Our target is acyl carrier protein, the small bacterial protein that carries growing acyl chains during fatty acid synthesis. The site in question is a stretch of helical surface and an adjoining loop, with both nonpolar and charged side chains.

Here is the target sequence: MEKQFYEILENILETKVDENTNLSMENCKNWTSLAHIDIIMSLEEEFEIKFNKEDLSLLKSQSALLEKIQTLKAEK

The binder was a nanobody of 117 residues, which began as: QVQLQESGGGLVQPGGSLRLSCAASGSIIESFFFGWYRQAPGKQRELVAAILGEIEGAYADSVKGRFTISRDNAKNTVYLQMNSLKPEDTAVYYCTAYGIDGHGMYWGQGTQVTVSS

This is the structural model for those sequences.
């Protein structure tokens, strides 16, 4: 699960992503609004989960997204 | 349920224009996301334009200034106006929307755009 998460972000942001990078929209210039949408859609497709509207505006970091994915997968 | 149908693709010369339409069945007005992806043969799909919530269109750098995404809620339709087309824009274009009260991403069937002299 975590490997696929990092790979999706790496592909979209075009930079190295792992548990140590702690990327966010605030510190990563390639994490634009368009990239954010692409990330959300790709994660929903890969992990078969659904983010709600508030998640899109609140989950703007690597750690927040991963935590939410883990929570949504556990609720399944 | 939302069903999406793209139209407006075709063959056009470099420098030309096309307007893609994405007609939706169902209540597209309540969707908070609309977007256009494209996929050229042998390449990964690329999100080129999107509207998210109250945000005006966001665009990939490769199309910024040439493409304009818009929606017409009265017609339940999303458009992609493509100007100054280049051979590199050749791809199948798919529209996508996140469904109302939201259980899923919807994709159209795709429309071919070919830019060639």
């Amino acid at each position: 699960m975590e490997k696929q998460f990092y790979e999706i972000l790496e592909n979209i942001l075009e930079t190295k992503v792992d548990e140590n990078t702690n990327l966010s929209m605030e510190n990563c210039k390639n994490w634009t609004s368009l990239a954010h949408i692409d990330i959300i859609m790709s994660l929903e497709e890969e992990f078969e989960i659904k983010f709600n509207k508030e998640d899109l505006s609140l989950l703007k970091s690597q750690s927040a997204l991963l935590e939410k994915i883990q929570t949504l997968k556990a609720e399944k | 349920q939302v069903q999406l149908q793209e139209s407006g693709g075709g063959l056009v010369q470099p420098g030309g224009s096309l307007r893609l339409s994405c007609a939706a069945s169902g209540s597209i007005i309540e969707s908070f996301f609309f977007g256009w992806y494209r996929q050229a043969p042998g390449k990964q799909r690329e999100l080129v334009a999107a509207i998210l919530g109250e945000i005006e269109g966001a665009y990939a750098d490769s199309v910024k200034g040439r493409f304009t995404i818009s929606r017409d809620n009265a017609k339940n339709t999303v458009y992609l106006q493509m100007n100054s087309l280049k051979p590199e824009d050749t791809a199948v274009y798919y529209c996508t929307a996140y469904g109302i009260d939201g259980h899923g991403m919807y994709w159209g069937q795709g429309t071919q755009v070919t830019v060639s002299s």

Residues are numbered sequentially along each chain, with no antibody numbering scheme. Nothing here rests on a binding measurement: every structure and every outcome is a prediction. Each variant was made from the best design up to that point, which we'll call the parent sequence.

The first variant changed His103 to Val in the binder's CDR3. The starting design had no reliable placement on the target, so we can't say what the histidine touched. The variant ranked about level with the parent sequence and was not kept. Its placement was just as uncertain, leaving no contacts to interpret.

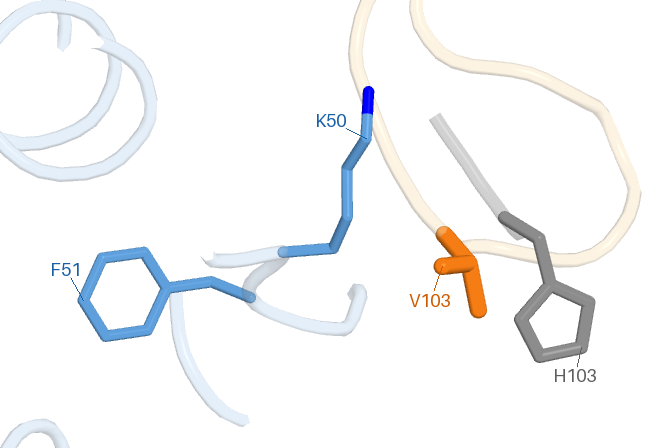
His103 to Val near target Lys50 and Phe51, with the old binder laid onto the new pose, the old side chain gray, the new one orange and target residues blue. Each close-up shows one of several predicted models, with close polar atoms joined by dashes; the description keeps to bonds found in a majority of the models.

Next came Phe32 to Leu in CDR1, again at a position with no trustworthy contacts. Predicted affinity hardly moved, and the parent sequence stayed as it was. With an aliphatic side chain in place of this ring, the binding mode remained unresolved.

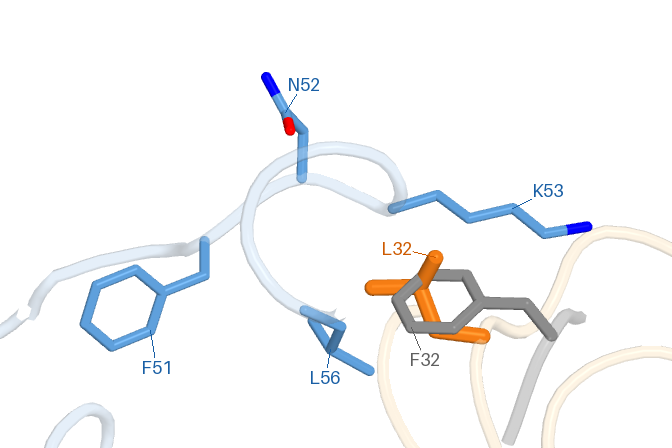
Phe32 to Leu, with target Phe51, Asn52, Lys53 and Leu56.

One residue along, the change was Phe33 to Ile, replacing another ring whose partners were unknown. This variant scored far above the starting design and became the parent sequence. The nanobody now had a defined pose, with Ile33 resting against Ile37 on a target helix. A compact, branched side chain probably fitted that nonpolar surface where a bulky ring could not.

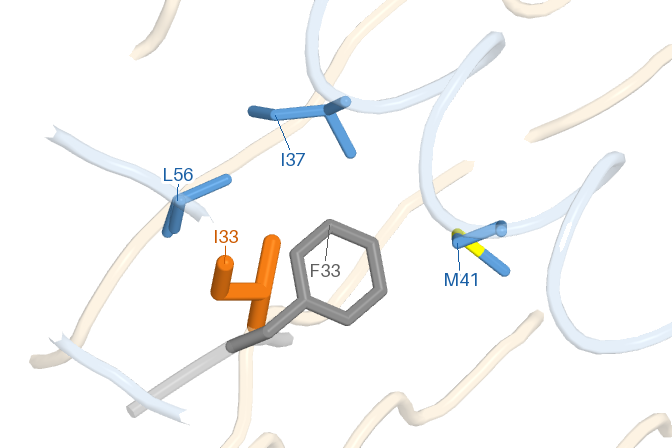
Phe33 to Ile, with target Ile37, Met41 and Leu56.

With Ile33 in place, the following variant changed Gly104 to Arg in CDR3. The glycine had made no consistent contact with the target. Predicted affinity decreased sharply, and no reliable pose remained. The contacts don't explain this, though the loop may have needed glycine's flexibility or lacked room for arginine.

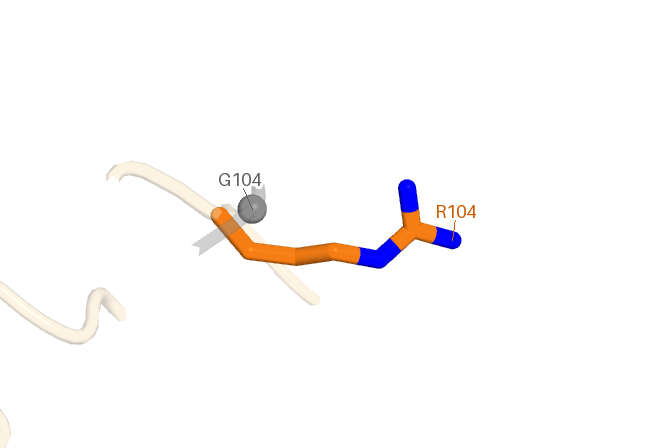
Gly104 to Arg, with no target residue near enough to be drawn.

Two CDR3 changes then came together, Tyr98 to Ser and Asp101 to Arg. Tyr98 had lain against the target's Ile40, Met41 and Glu44, and hydrogen bonded to that glutamate. Asp101 had made a backbone-to-backbone hydrogen bond with target Phe51, touched Asn52 and Lys53, and bonded to the backbone of Lys53, although it sat near the similarly charged Glu54. The pair ranked far lower than the parent sequence, and the binder could no longer be placed with confidence. Both residues had been well connected, so either change could have been responsible.

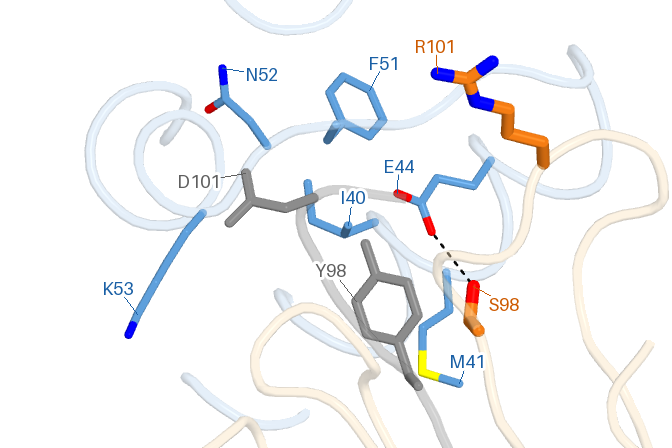
Tyr98 to Ser and Asp101 to Arg, with target Ile40, Met41, Glu44, Phe51, Asn52 and Lys53.

Another variant combined Asp101 to Ile with Gly102 to Tyr. The aspartate had held the target segment from Phe51 to Lys53, while the glycine only grazed Lys50 and Phe51. The modelled interaction got much weaker. Neither new residue kept a consistent contact, binder Ile100 came away from target Phe51 and Asn52, and binder Arg45 lost its hydrogen bond to target Ser42. Bulkier, more hydrophobic residues may have reshaped this turn of CDR3, but we can't separate their effects.

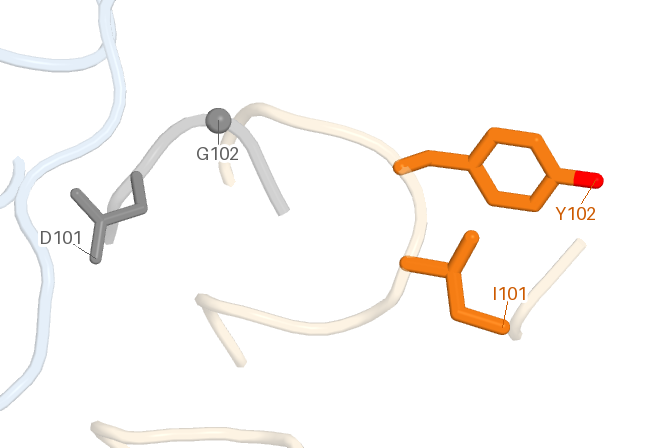
Asp101 to Ile and Gly102 to Tyr, with the old binder laid onto the new pose and no target residue near enough to be drawn.

Tyr98 to Ile was then paired with Asp101 to Ser, replacing the ring beside target Ile40, Met41 and Glu44 and the acid alongside Phe51 to Lys53. Together they were expected to reduce affinity greatly. The pose became uncertain, which suggests that a nonpolar residue at 98 and a small polar one at 101 were not enough to reproduce the original pair's shape and hydrogen bonds.

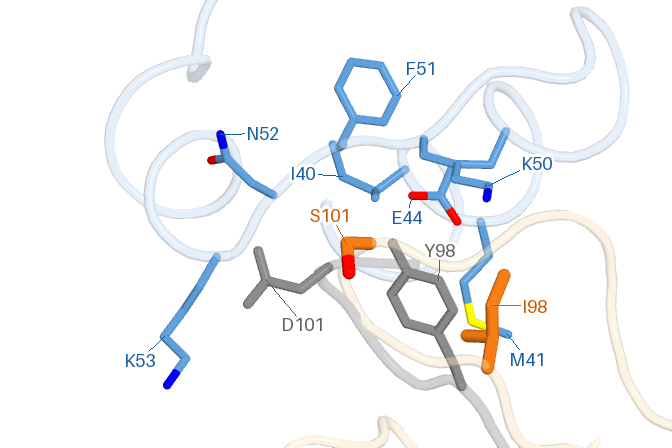
Tyr98 to Ile and Asp101 to Ser, with target Ile40, Met41, Glu44, Phe51, Asn52 and Lys53.

The parent sequence still carried only the Ile33 change when it received Ala58 to Ser in CDR2 and Ile100 to Thr in CDR3. Ala58 had touched target Leu34, and Ile100 had rested on target Phe51, Asn52 and Lys53. Predicted affinity increased, and both changes were carried forward. Ser58 still met Leu34, while Thr100 kept Asn52 and Lys53 and exchanged Phe51 for Leu56. Binder Asp101 stopped packing against Lys53 but kept its bond to that residue's backbone. Threonine is branched like isoleucine, yet smaller and more polar, which may suit this partly polar patch. Neither change was tried alone, however, so the gain belongs to the pair.

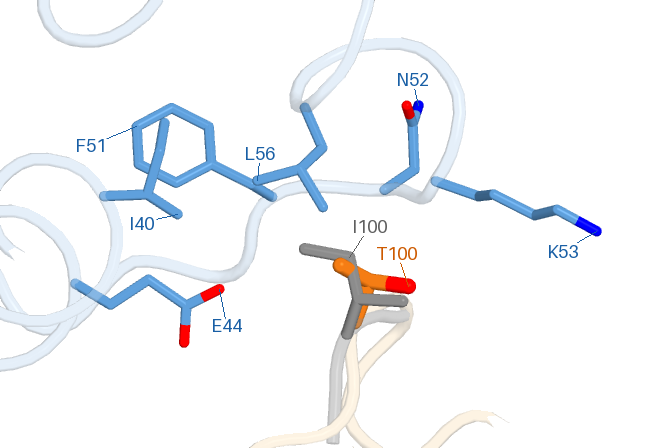
Ile100 to Thr, with target Ile40, Glu44, Phe51, Asn52, Lys53 and Leu56.

From this new parent sequence came Thr96 to Ala, at the base of CDR3, where the threonine had only brushed target Met41. The variant scored far below its parent and had no dependable pose. So slight a contact hardly accounts for that. Perhaps the threonine supported the conformation of the loop.

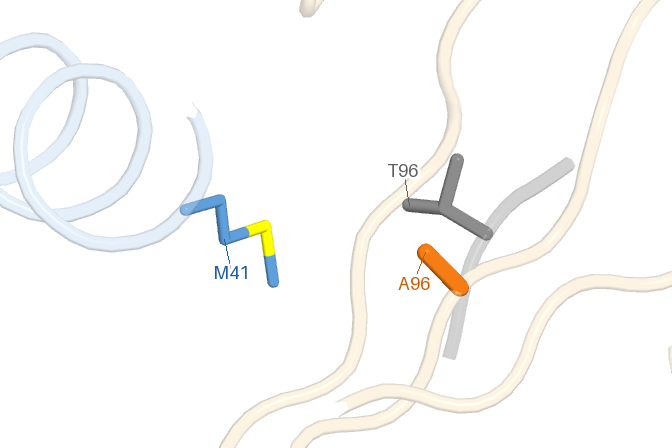
Thr96 to Ala, with target Met41.

Back in CDR2, the change was Ser58 to Lys, at the residue lying against target Leu34. Predicted affinity was essentially unchanged, and serine stayed. The lysine touched both Ser33 and Leu34 of the target, and elsewhere binder Asp101 again came near target Glu54. Position 58 seemed tolerant, since alanine, serine and lysine all reached the same leucine.

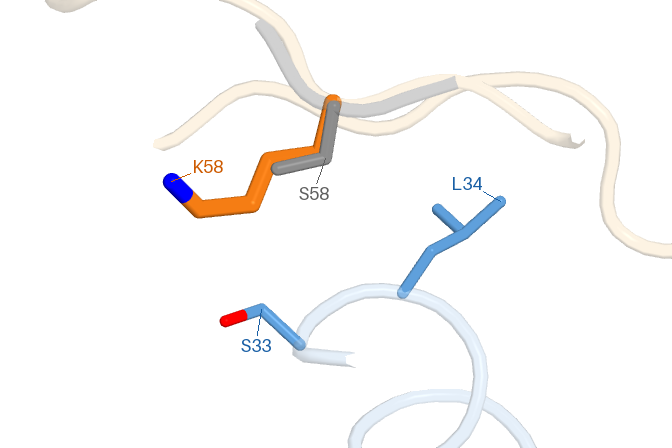
Ser58 to Lys, with target Ser33 and Leu34.

The next change, Ile33 to Phe, put the original ring back where isoleucine had been touching target Ile37. It ranked far lower, and the defined pose disappeared. The preference for isoleucine had now appeared in both directions and in two backgrounds, supporting the idea that this spot had little room for a ring.

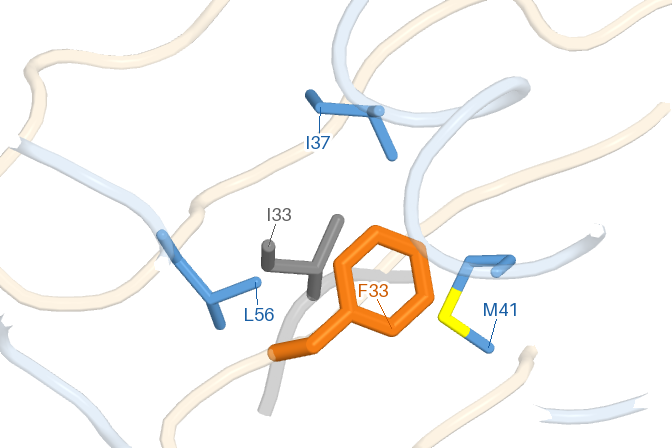
Ile33 to Phe, with target Ile37, Met41 and Leu56.

Then Tyr98 to Lys was combined with Asp101 to Glu. The tyrosine had covered target Ile40, Met41 and Glu44, and the aspartate had touched Asn52 and bonded to the backbones of Phe51 and Lys53. The modelled interaction got weaker. Lys98 formed a salt bridge with Glu44, touched Met41 and Phe51 and bonded to the Phe51 backbone, but missed Ile40. Glu101 kept none of the aspartate's contacts and lay near the negative charge of target Glu54.

The binder also seemed to shift. Its Phe32 reached target Lys53 and Leu56, and its Ile33 reached Leu56, while its Tyr37, Arg45 and Thr100 lost their respective contacts with Met41, Ser42 and Asn52. Apparently the new interactions did not repay those losses.

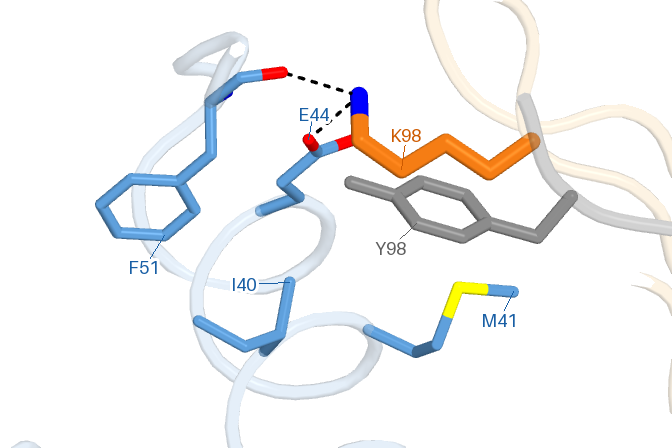
Tyr98 to Lys in the paired variant, with target Ile40, Met41, Glu44 and Phe51.

Further along CDR3, Met105 to Ile replaced a side chain that had leaned on target Met41. This variant scored about the same as the parent sequence and was not adopted. Ile105 touched target Met41 and Glu45, binder Tyr98 reached target Leu56, and binder Trp107 gained a hydrogen bond to Glu45. Another nonpolar residue evidently served about as well, and the added contacts brought no clear advantage.

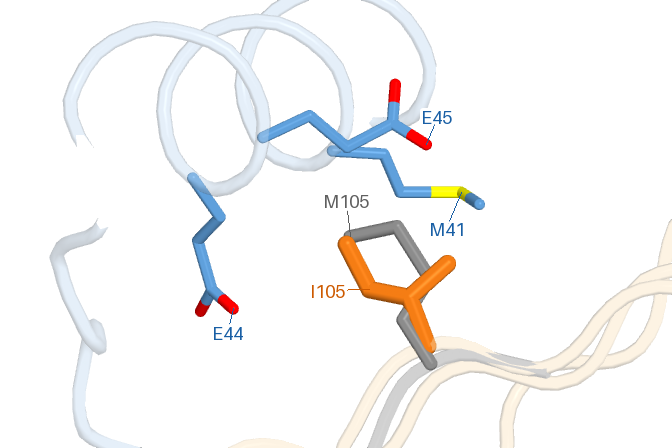
Met105 to Ile, with target Met41, Glu44 and Glu45.

Thr100 to Ser removed a methyl group from the binder residue that had sat against target Asn52, Lys53 and Leu56. Predicted affinity decreased steeply. The serine had no lasting contact, binder Tyr98 came off target Ile40 and Met41, and binder Asp101 lost its backbone bond to target Phe51. Both isoleucine and threonine had engaged the target here, so branching close to the backbone probably helped to fill the space and steady the loop.

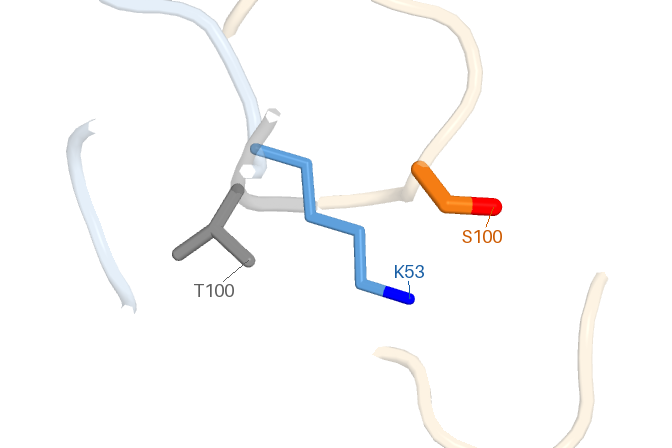
Thr100 to Ser near target Lys53, with the old binder laid onto the new pose.

Tyr98 to Lys was also made alone, removing the ring from target Ile40, Met41 and Glu44 while retaining binder Asp101. It ranked lower than the parent sequence. The lysine again formed a salt bridge with Glu44 and bonded to the Phe51 backbone, and the same contacts were gained and lost elsewhere as in the paired variant. Lysine was therefore sufficient for that rearrangement, probably because a slender chain could not replace the broad face of the ring.

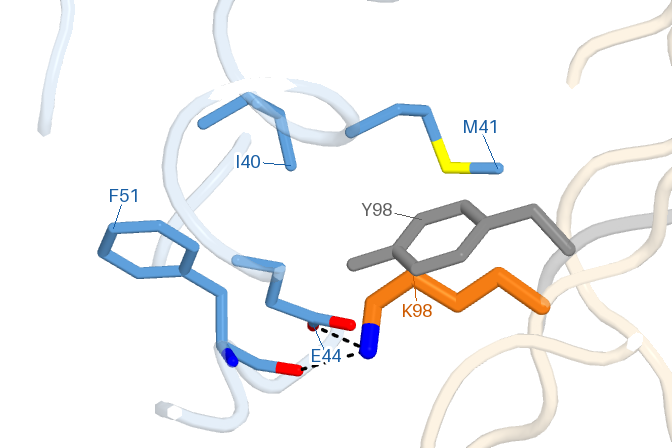
Tyr98 to Lys, with target Ile40, Met41, Glu44 and Phe51.

Met105 to Lys put a positive charge on the binder where methionine had rested against target Met41. This change was expected to reduce affinity substantially. Lys105 still touched Met41, bonded to its backbone and made a salt bridge with target Glu45. However, binder Tyr37 lost Met41 and binder Arg45 lost its bond to Ser42. Since isoleucine was tolerated, the position seemed to prefer a nonpolar residue, and accommodating the charge may have displaced the framework contacts.

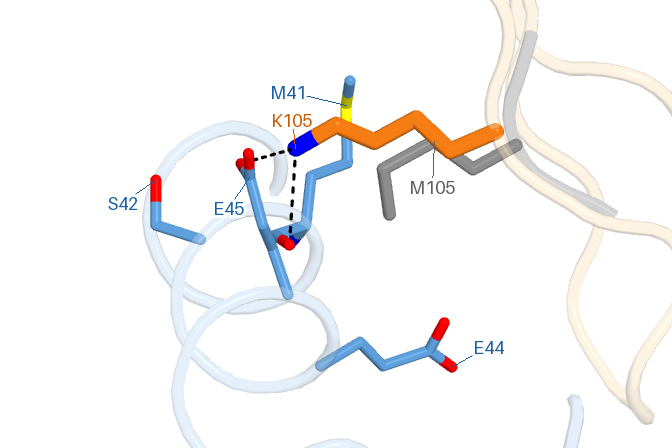
Met105 to Lys, with target Met41, Ser42, Glu44 and Glu45.

Tyr98 to Phe removed the hydroxyl from the binder residue that had covered target Ile40 and Met41 and hydrogen bonded to Glu44. The modelled interaction became far weaker. The ring now touched only target Phe51, and binder Arg45, Thr100 and Asp101 lost their respective contacts with Ser42, Asn52 and Phe51. The bond to Glu44 probably held the ring in position. That would fit the milder loss with lysine, which still reached Glu44, and the large losses with serine and isoleucine, though those two came with other changes.

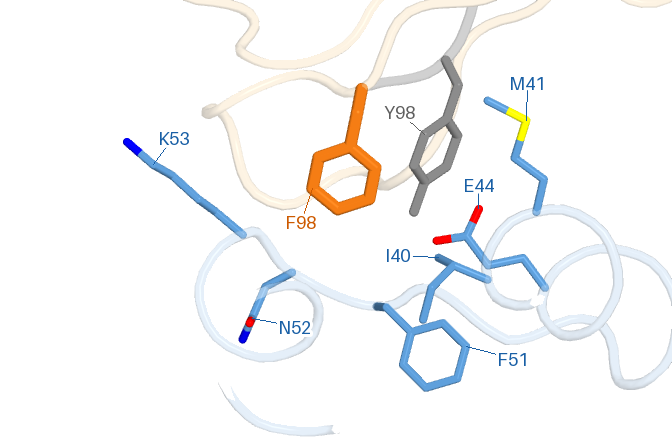
Tyr98 to Phe, with target Ile40, Met41, Glu44, Phe51, Asn52 and Lys53.

The best design overall therefore carried Phe33 to Ile, Ala58 to Ser and Ile100 to Thr. It ranked far higher than the start, and its interface was predicted with moderate confidence.

Its sequence was: QVQLQESGGGLVQPGGSLRLSCAASGSIIESFIFGWYRQAPGKQRELVAAILGEIEGSYADSVKGRFTISRDNAKNTVYLQMNSLKPEDTAVYYCTAYGTDGHGMYWGQGTQVTVSS

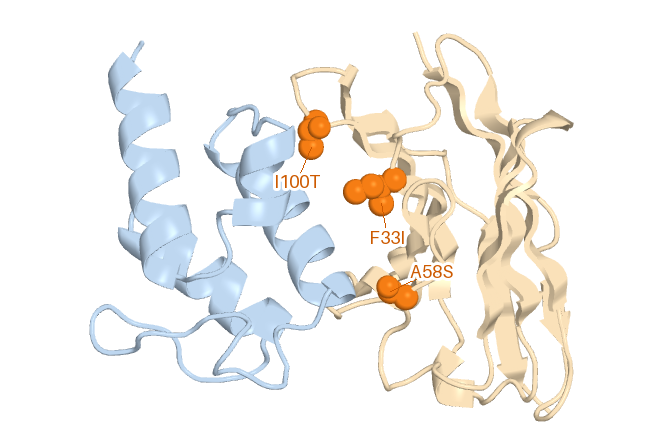
The whole final complex, with the target pale blue, the binder pale orange and the side chains that differ from the start as orange spheres.

So what did this target want from a binder? Against the helical surface, the predictions favored a compact isoleucine at binder position 33, facing target Ile37, and a tyrosine at 98, with its ring on Ile40 and Met41 and its hydroxyl toward Glu44. Position 105 accepted methionine or isoleucine beside Met41, and position 58 allowed some variety beside Leu34. Along the target's Phe51 to Leu56, they favored a branched residue at 100, threonine in the best design, and retaining Asp101 with its bonds to the target backbone, although that aspartate was never changed alone.

The framework also carried part of the modelled interface, though it was never varied. Binder Tyr37 met target Asp38 and Met41, Gln44 touched Asn11, Arg45 bonded to Ser42 and paired with Glu45, and Leu47 covered Leu34, Ile37 and Asp38.

The predictions argued against phenylalanine at binder positions 33 and 98, serine at 100, and alanine at 96 or arginine at 104, even though the original residues at those last two positions made little or no contact. They also disfavored lysine at 98 or 105, where a new salt bridge to the target came at the cost of packing and hydrogen bonds elsewhere.